The target is the archaeal large ribosomal subunit protein uL24: MMIKSRKPRTQRKFRYTAPLHIRKKFVHVHLSKELRTKIKKRSIQAKSGDKVRIMRGKFKGKEGKISKIDLSESKIFVEGITQKKANGKEVPIPIDPSNLMIIELTERK

The starting binder is a nanobody, numbered sequentially along its chain: QVQLVESGGGLVQAGGSLRLSCAASRRLDDGYSMAWFRQAPGKEREFVAKIRWSDGGTTYGDSVKGRFTISRDKGKNTVYLQMDSLKPEDTAVYYCAANDILLISTGAGSFDYWGQGTQVTVSS

In silico complex, binder last:
Amino acid sequence: MMIKSRKPRTQRKFRYTAPLHIRKKFVHVHLSKELRTKIKKRSIQAKSGDKVRIMRGKFKGKEGKISKIDLSESKIFVEGITQKKANGKEVPIPIDPSNLMIIELTERK
Amino acid sequence: QVQLVESGGGLVQAGGSLRLSCAASRRLDDGYSMAWFRQAPGKEREFVAKIRWSDGGTTYGDSVKGRFTISRDKGKNTVYLQMDSLKPEDTAVYYCAANDILLISTGAGSFDYWGQGTQVTVSS
Repeated sequence: MMIKSRKPRTQRKFRYTAPLHIRKKFVHVHLSKELRTKIKKRSIQAKSGDKVRIMRGKFKGKEGKISKIDLSESKIFVEGITQKKANGKEVPIPIDPSNLMIIELTERK
Repeated sequence: QVQLVESGGGLVQAGGSLRLSCAASRRLDDGYSMAWFRQAPGKEREFVAKIRWSDGGTTYGDSVKGRFTISRDKGKNTVYLQMDSLKPEDTAVYYCAANDILLISTGAGSFDYWGQGTQVTVSS
């Protein structure tokens, strides 16, 4: 386990770290008011195919389906939300889950 | 249980317009999704349009996009389908459907409540 220290130094001698790959098993996204009322939760594990609205930034107000969820970086990709690189290639923009709201759910069972 | 009653079907010439209505038996909460489906003889039920009750956000089937408009009036507890530029291929029984949770699916199996249907016939 890593010991918290306020001094600038590296972690040493602690081989056991709490399950490192469990710290973010799932990416959660807040539900719209309408969904919260029905599901009785403020957020849910996001799933590819869920429809989301972007709540802030350049694309605020845009809606789209989740195309991919990057668990290791805790990022979400939304259909149609891309950026043009210097070489002209369009690449998906990773979006922080806190900037999204699920407005429609895909099938979950 | 919500009961749905369609009205406004009939016979119309190609190129014409028709407006369908679907009244719900009780007030719908903002978690509802309302939709129109249609079924021509010998064919599977086809998604036409869907609207979120809360904010009016819409989704359309490819075959009707640009010609049909779904809308709702929360005060009248009614959903509408304005059908313009009608074609003989639009001939079908039109069904109103609802689901009480907002799902992205447009498949008929995702809707729990159905009306009896209203016939629309488009003549050449």

The site combines a helical patch (E34, L35, T37, K38, I39), strand residues (G49, D50, K51, R53, E63, K65, I103, E104) and the loop residues L105 and T106. The nanobody's CDR1 loop faces the helix, CDR2 mainly meets the charged strands, and CDR3 stretches from the helix to the target's L105 and T106. Every structure and outcome here is a prediction, with no measured affinity behind it. Each variant is compared with the running best, initially the starting binder.

The first swap is L to Y at position 103 in CDR3, where the leucine only grazes the target's E104 and L105. The calculation disfavors it. The variant cannot be placed reliably on the target, and such light contacts do not explain why.

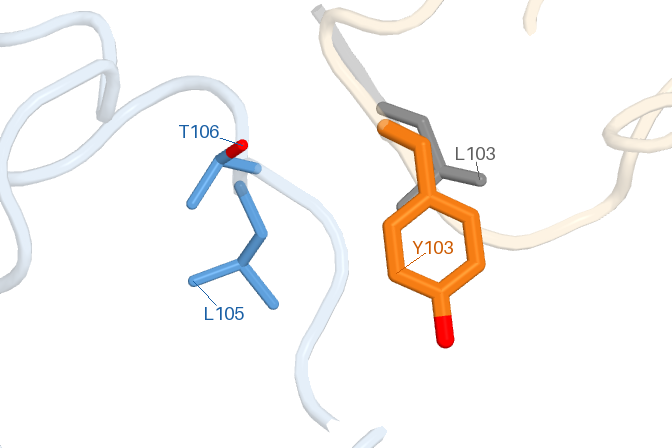
L to Y at position 103 beside the target's L105 and T106, with the old side chain gray, the new one orange and the target blue. Dashes in these pictures mark polar contacts in a single prediction; the discussion ignores those that don't recur across predictions.

In CDR1, D to K at position 30 replaces an aspartate lying near the target's E34, another negative charge. This is strongly disfavored, and no dependable binding geometry emerges. Reversing the charge looks helpful on paper, but the target's K38 is on the same helix and might repel a lysine.

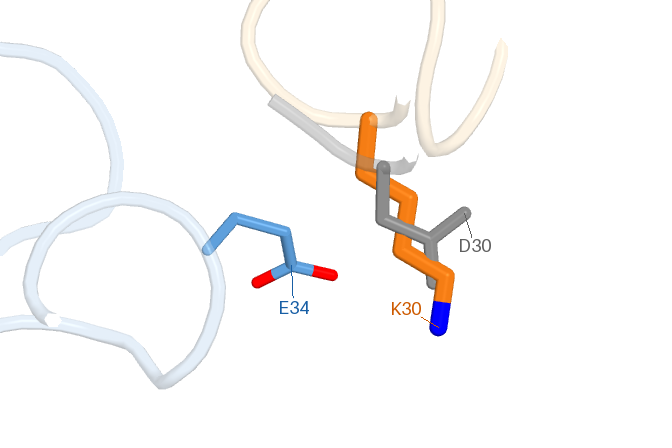
D to K at position 30, with the target's E34.

The leucine brushing the target's E104 and L105 changes again, with L to H at position 103. The calculation strongly disfavors the variant and leaves its placement uncertain. Both ring-bearing replacements fare worse than leucine, which may matter more for shaping CDR3 than for touching the target.

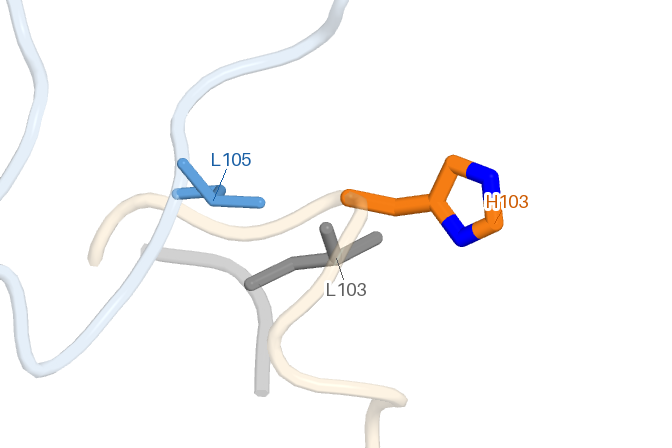
L to H at position 103, with the target's L105.

Next comes I to V at position 101, a CDR3 residue resting against the target's K38 and I39. The swap is disfavored, with no trustworthy model of the complex. Valine is one carbon shorter and may not reach as well across the greasy surface of the target's isoleucine and lysine stem.

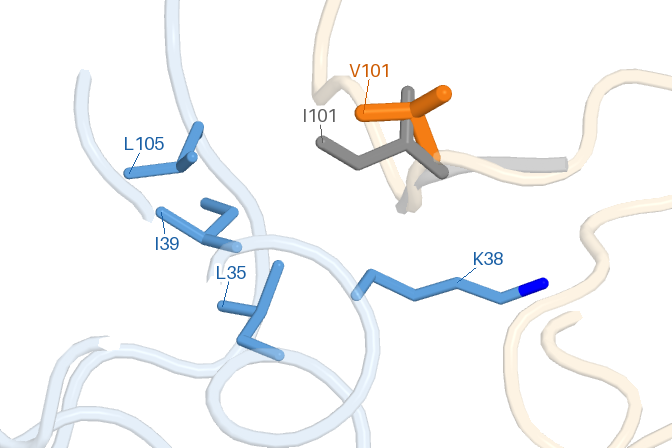
I to V at position 101, with the target's L35, K38, I39 and L105.

With L to H at position 102, the CDR3 residue being replaced leans on the target's E104 and forms a backbone-to-backbone hydrogen bond with its L105. The calculation comes out heavily against it and finds no convincing pose. Histidine can make the same backbone bond in principle, so its flat, polar side chain is the likelier problem.

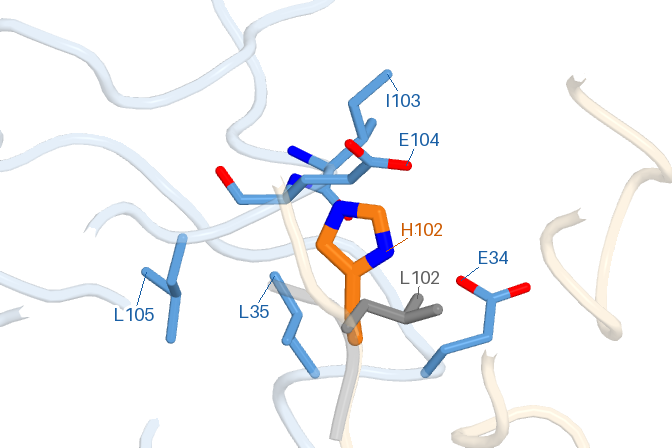
L to H at position 102, overlaid on the earlier pose, with the target's E34, L35, I103, E104 and L105.

Back in CDR1, Y to M at position 32 removes a tyrosine in faint contact with the target's K38. This variant is disfavored, and its position on the target is unresolved. The ring may support the binder's own loops, though the contacts cannot establish that.

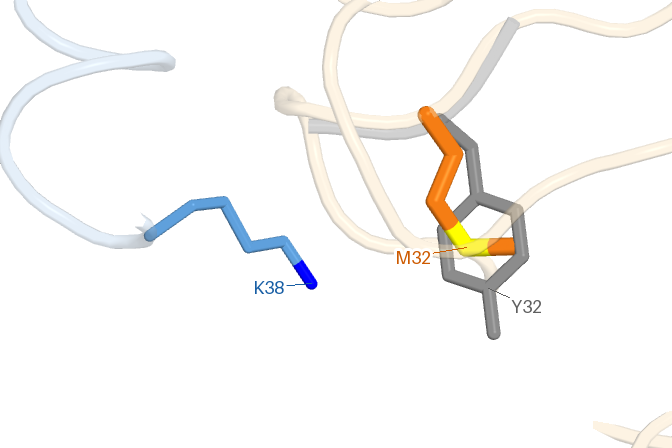
Y to M at position 32, overlaid on the earlier pose, with the target's K38.

The CDR2 swap R to S at position 52 changes an arginine that forms salt bridges with the target's E63 and E104 and lies against the latter, while also sitting near its positive K51 and R53. It is disfavored by a wide margin, without a credible pose. Serine has neither the reach nor the charge for those bridges, which apparently outweigh the nearby repulsion.

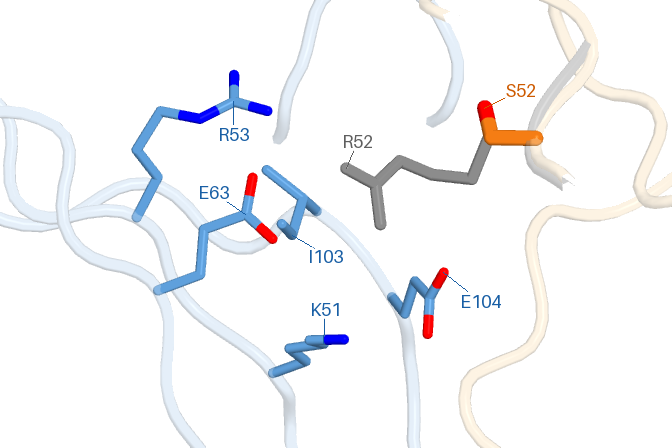
R to S at position 52, overlaid on the earlier pose, with the target's K51, R53, E63, I103 and E104.

One variant combines I to N at position 101 with I to V at position 104. The first isoleucine meets the target's K38 and I39; the second nestles among its K51, K65, L105 and T106 and bonds to the L105 backbone. The calculation strongly disfavors the pair and cannot settle on a pose. Both swaps remove hydrocarbon surface, but this variant cannot separate their effects.

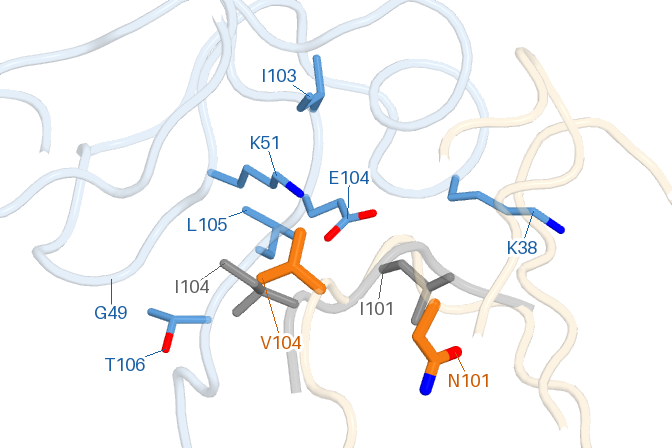
I to N at position 101 and I to V at position 104, overlaid on the earlier pose, with target residues including K38, K51 and L105.

Further along CDR3, A to P at position 108 alters a residue with no persistent target contact. The calculation favors it, and it joins the running best. The proline makes no persistent contact either. Its ring restricts the backbone, so it may help hold the loop in a suitable shape.

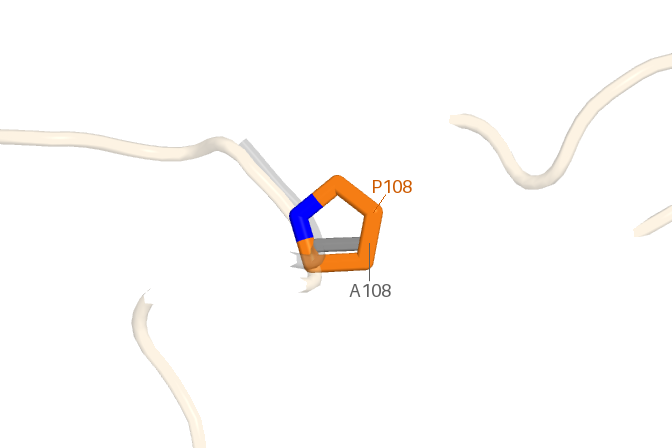
A to P at position 108, with no target residue close enough to draw.

In CDR1, G to T at position 31 adds a side chain where glycine just skims the target's E34 and K38. The variant is strongly disfavored and has no reliable placement. Threonine adds bulk and limits backbone freedom, which the interface may not accommodate with the rest of the binder as it stands.

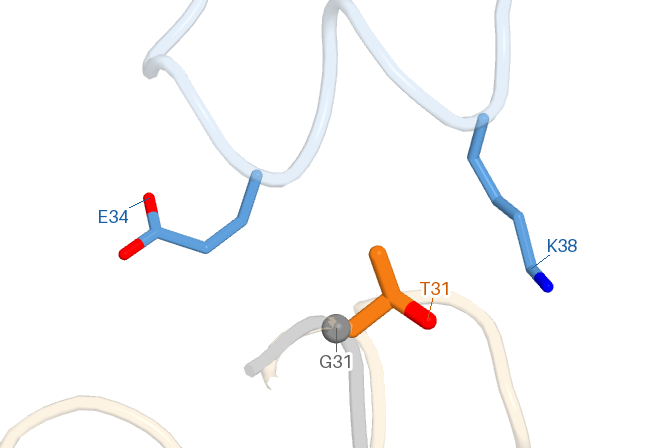
G to T at position 31, with the target's E34 and K38.

The swap L to F at position 102 replaces a leucine that now touches the target's E34 as well as E104, alongside its backbone bond to the target's L105. The calculation weighs heavily against it, leaving the complex poorly defined. Phenylalanine is also hydrophobic, which suggests that this spot selects for size and shape too.

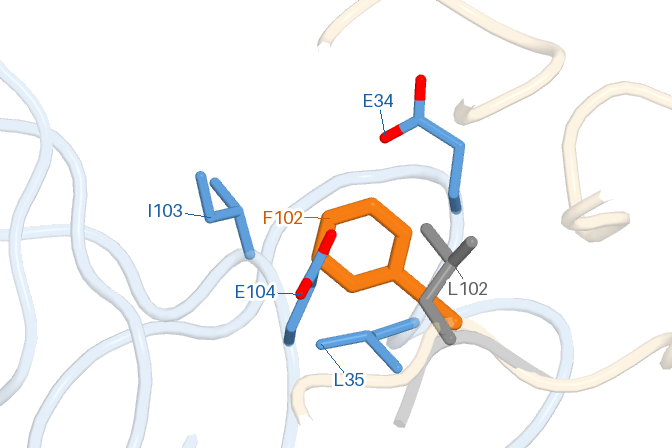
L to F at position 102, overlaid on the earlier pose, with the target's E34, L35, I103 and E104.

Two swaps come together in D to E at position 29 and D to L at position 55. The CDR1 aspartate forms a salt bridge with the target's K38, while the CDR2 aspartate bridges to its R53 and lies near its negative E63. The pair is strongly disfavored, with no dependable pose. Leucine cannot form a salt bridge, and glutamate moves its charge farther out; either could be responsible.

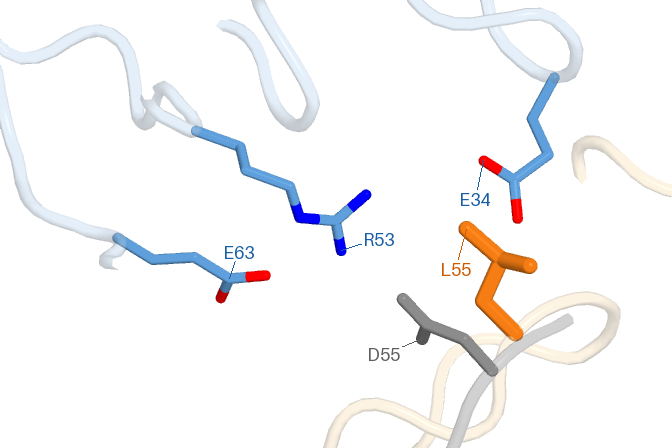
D to L at position 55, with the target's E34, R53 and E63.

Another pairing joins G to T at position 31 with I to V at position 104. The glycine skims the target's E34 and K38, and the isoleucine sits among its K51, K65, L105 and T106. This variant is favored by the calculation, and both swaps join P108 in the running best.

The binder's T31 now lies against the target's E34, T37 and K38. Its V104 keeps the isoleucine's contacts, backbone bond included, and adds the target's D50 and E104. The binder's D100 trades a backbone hydrogen bond to the target's K38 for a salt bridge, while D29 loses its bridge to that lysine and S54 loses a hydrogen bond to the target's E34. Since threonine alone was strongly disfavored, the smaller valine may let the binder settle so that threonine fits. Valine was never tested alone.

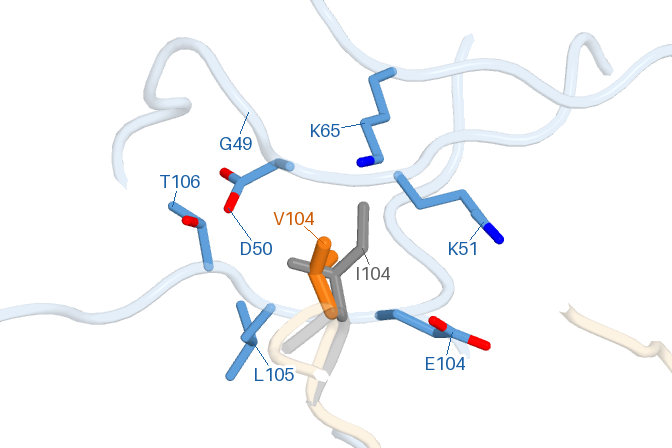
I to V at position 104, with the target's G49, D50, K51, K65, E104, L105 and T106.

Now I to N at position 101 appears by itself, replacing an isoleucine that rests on the target's K38. The calculation strongly disfavors it and gives no convincing arrangement. Together with the valine result here, this suggests a need for a nonpolar side chain with isoleucine's reach.

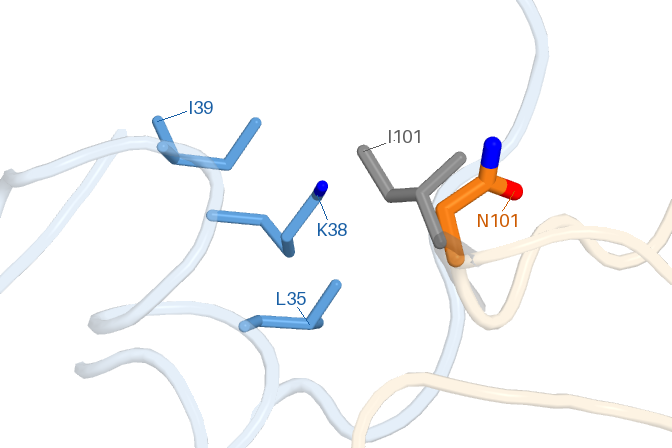
I to N at position 101, overlaid on the earlier pose, with the target's L35, K38 and I39.

In CDR2, S to D at position 54 changes a serine lying against the target's E34. This is disfavored by a large margin, and the pose is uncertain. A negative charge placed directly beside that glutamate is the probable cause.

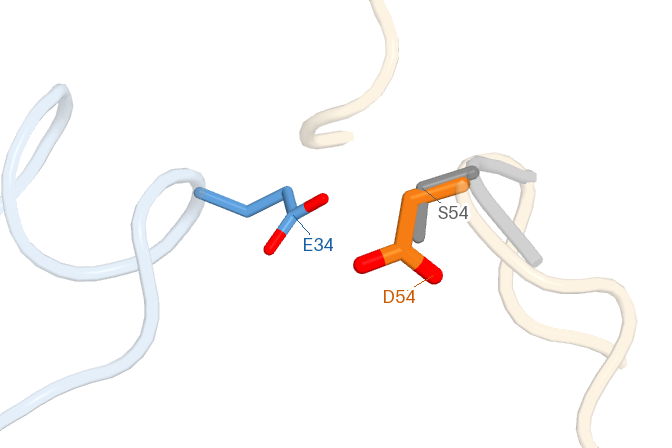
S to D at position 54, overlaid on the earlier pose, with the target's E34.

The next variant couples T to G at position 59 with V to A at position 104. The CDR2 threonine hydrogen-bonds to the target's K51, and the valine fills the space among its D50, K51, K65, E104, L105 and T106. The calculation disfavors the combination.

Glycine makes no lasting contact. Alanine keeps the bond to the target's L105 backbone and gains a backbone hydrogen bond to its K65, but of valine's packing partners only E104 remains. Elsewhere, the binder's D100 regains its backbone bond to the target's K38, L102 reaches the target's L35, and S110 hydrogen-bonds to the target's E107. These gains apparently fall short of the losses, though neither swap can be blamed alone.

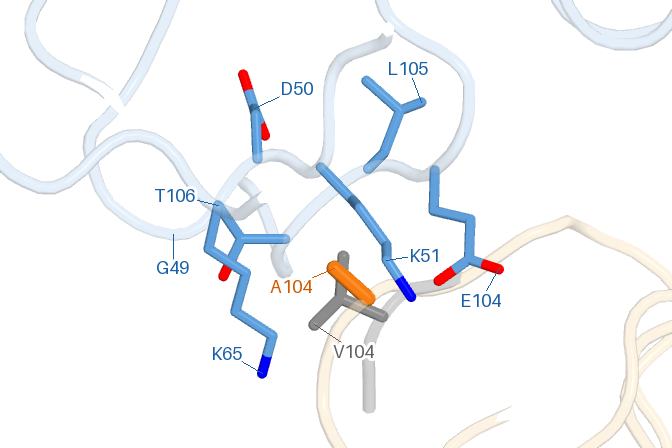
V to A at position 104, with the target's G49, D50, K51, K65, E104, L105 and T106.

With L to R at position 102, a positive side chain replaces the leucine between the target's E34 and E104. The variant is strongly disfavored and cannot be placed with confidence. Although the glutamates offer opposite charge, the space between them seems better suited to a compact hydrocarbon.

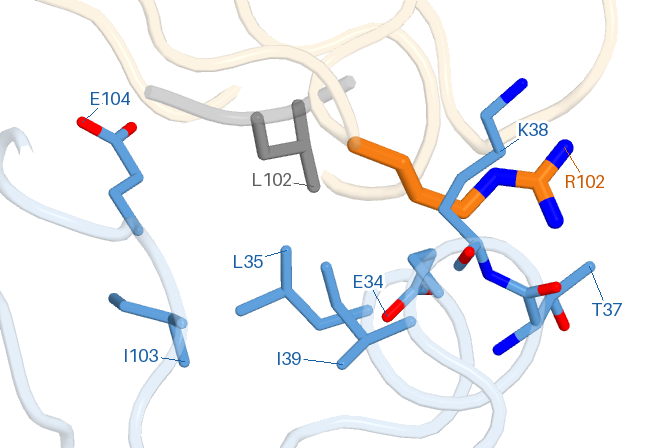
L to R at position 102, overlaid on the earlier pose, with target residues including E34, K38 and E104.

The same leucine, touching the target's E34 and E104 and bonded to its L105 backbone, becomes a polar residue of similar size in L to N at position 102. The calculation strongly disfavors this too. Asparagine keeps the backbone bond and the E104 contact but loses E34. The binder's S54 regains its hydrogen bond to E34, D30 no longer sits close to that glutamate, and I101 reaches the target's L35. Across the replacements at 102, leucine's combination of shape and nonpolar character appears to be what counts.

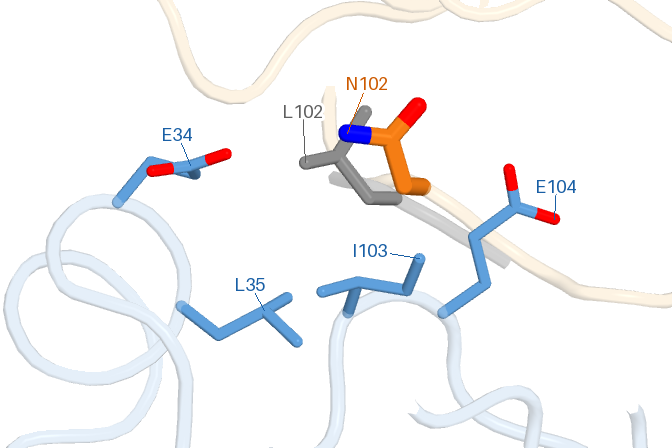
L to N at position 102, with the target's E34, L35, I103 and E104.

Near the end of CDR3, D to E at position 112 lengthens an acidic residue that has no lasting contact with the target. The swap is favored by the calculation and enters the running best. The glutamate makes no lasting contact either, so the interface offers no direct explanation.

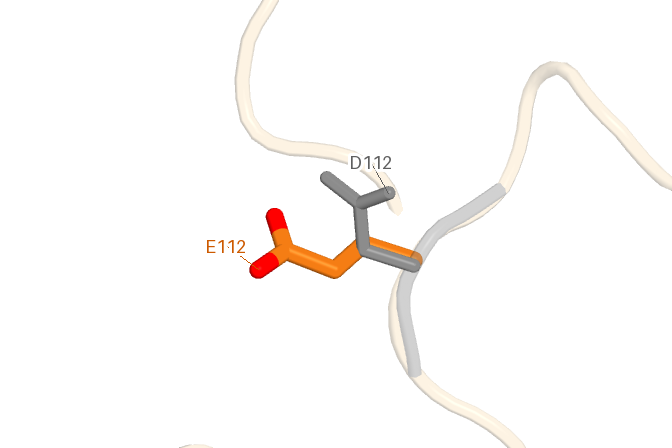
D to E at position 112, with no target residue close enough to draw.

The best design overall carries T31, V104, P108 and E112. The calculation strongly favors it over the start and models its interface with confidence: QVQLVESGGGLVQAGGSLRLSCAASRRLDDTYSMAWFRQAPGKEREFVAKIRWSDGGTTYGDSVKGRFTISRDKGKNTVYLQMDSLKPEDTAVYYCAANDILLVSTGPGSFEYWGQGTQVTVSS

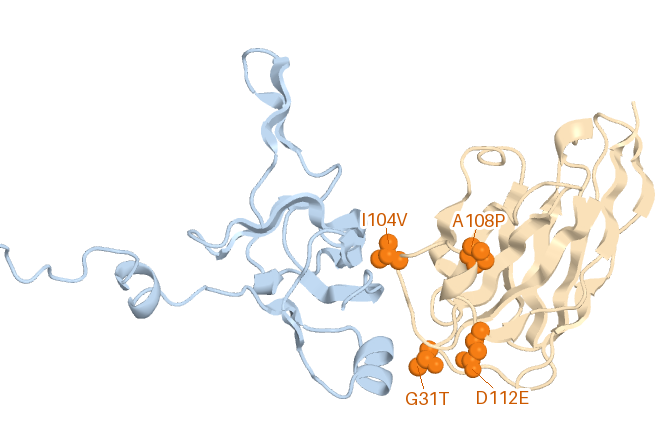
The final complex, with the target pale blue, the binder pale orange and the side chains that differ from the start as orange spheres.

The predictions favor a binder whose CDR3 lays nonpolar side chains against this highly charged site. That means isoleucine at 101 on the target's K38, leucine at 102 between its E34 and E104, and valine at 104 beside its K51 and K65, with both 102 and 104 bonding to the target's L105 backbone. Threonine at 31 fits against the helix, but is favored only in company with that valine.

Around this core, the binder's R52 pairs with the target's E63 and E104, K50 with E104, D55 with R53, and D100 with K38, while its T59 hydrogen-bonds to the target's K51. Of these, only R52 was tested alone. Away from the interface, proline at 108 and glutamate at 112 are favored, and the lightly touching binder residues Y32 and L103 are best kept.

The predictions argue against aromatic, polar or charged replacements at binder position 102, shorter or polar ones at 101, serine at 52, lysine at 30, and a negative charge at 54 next to the target's E34.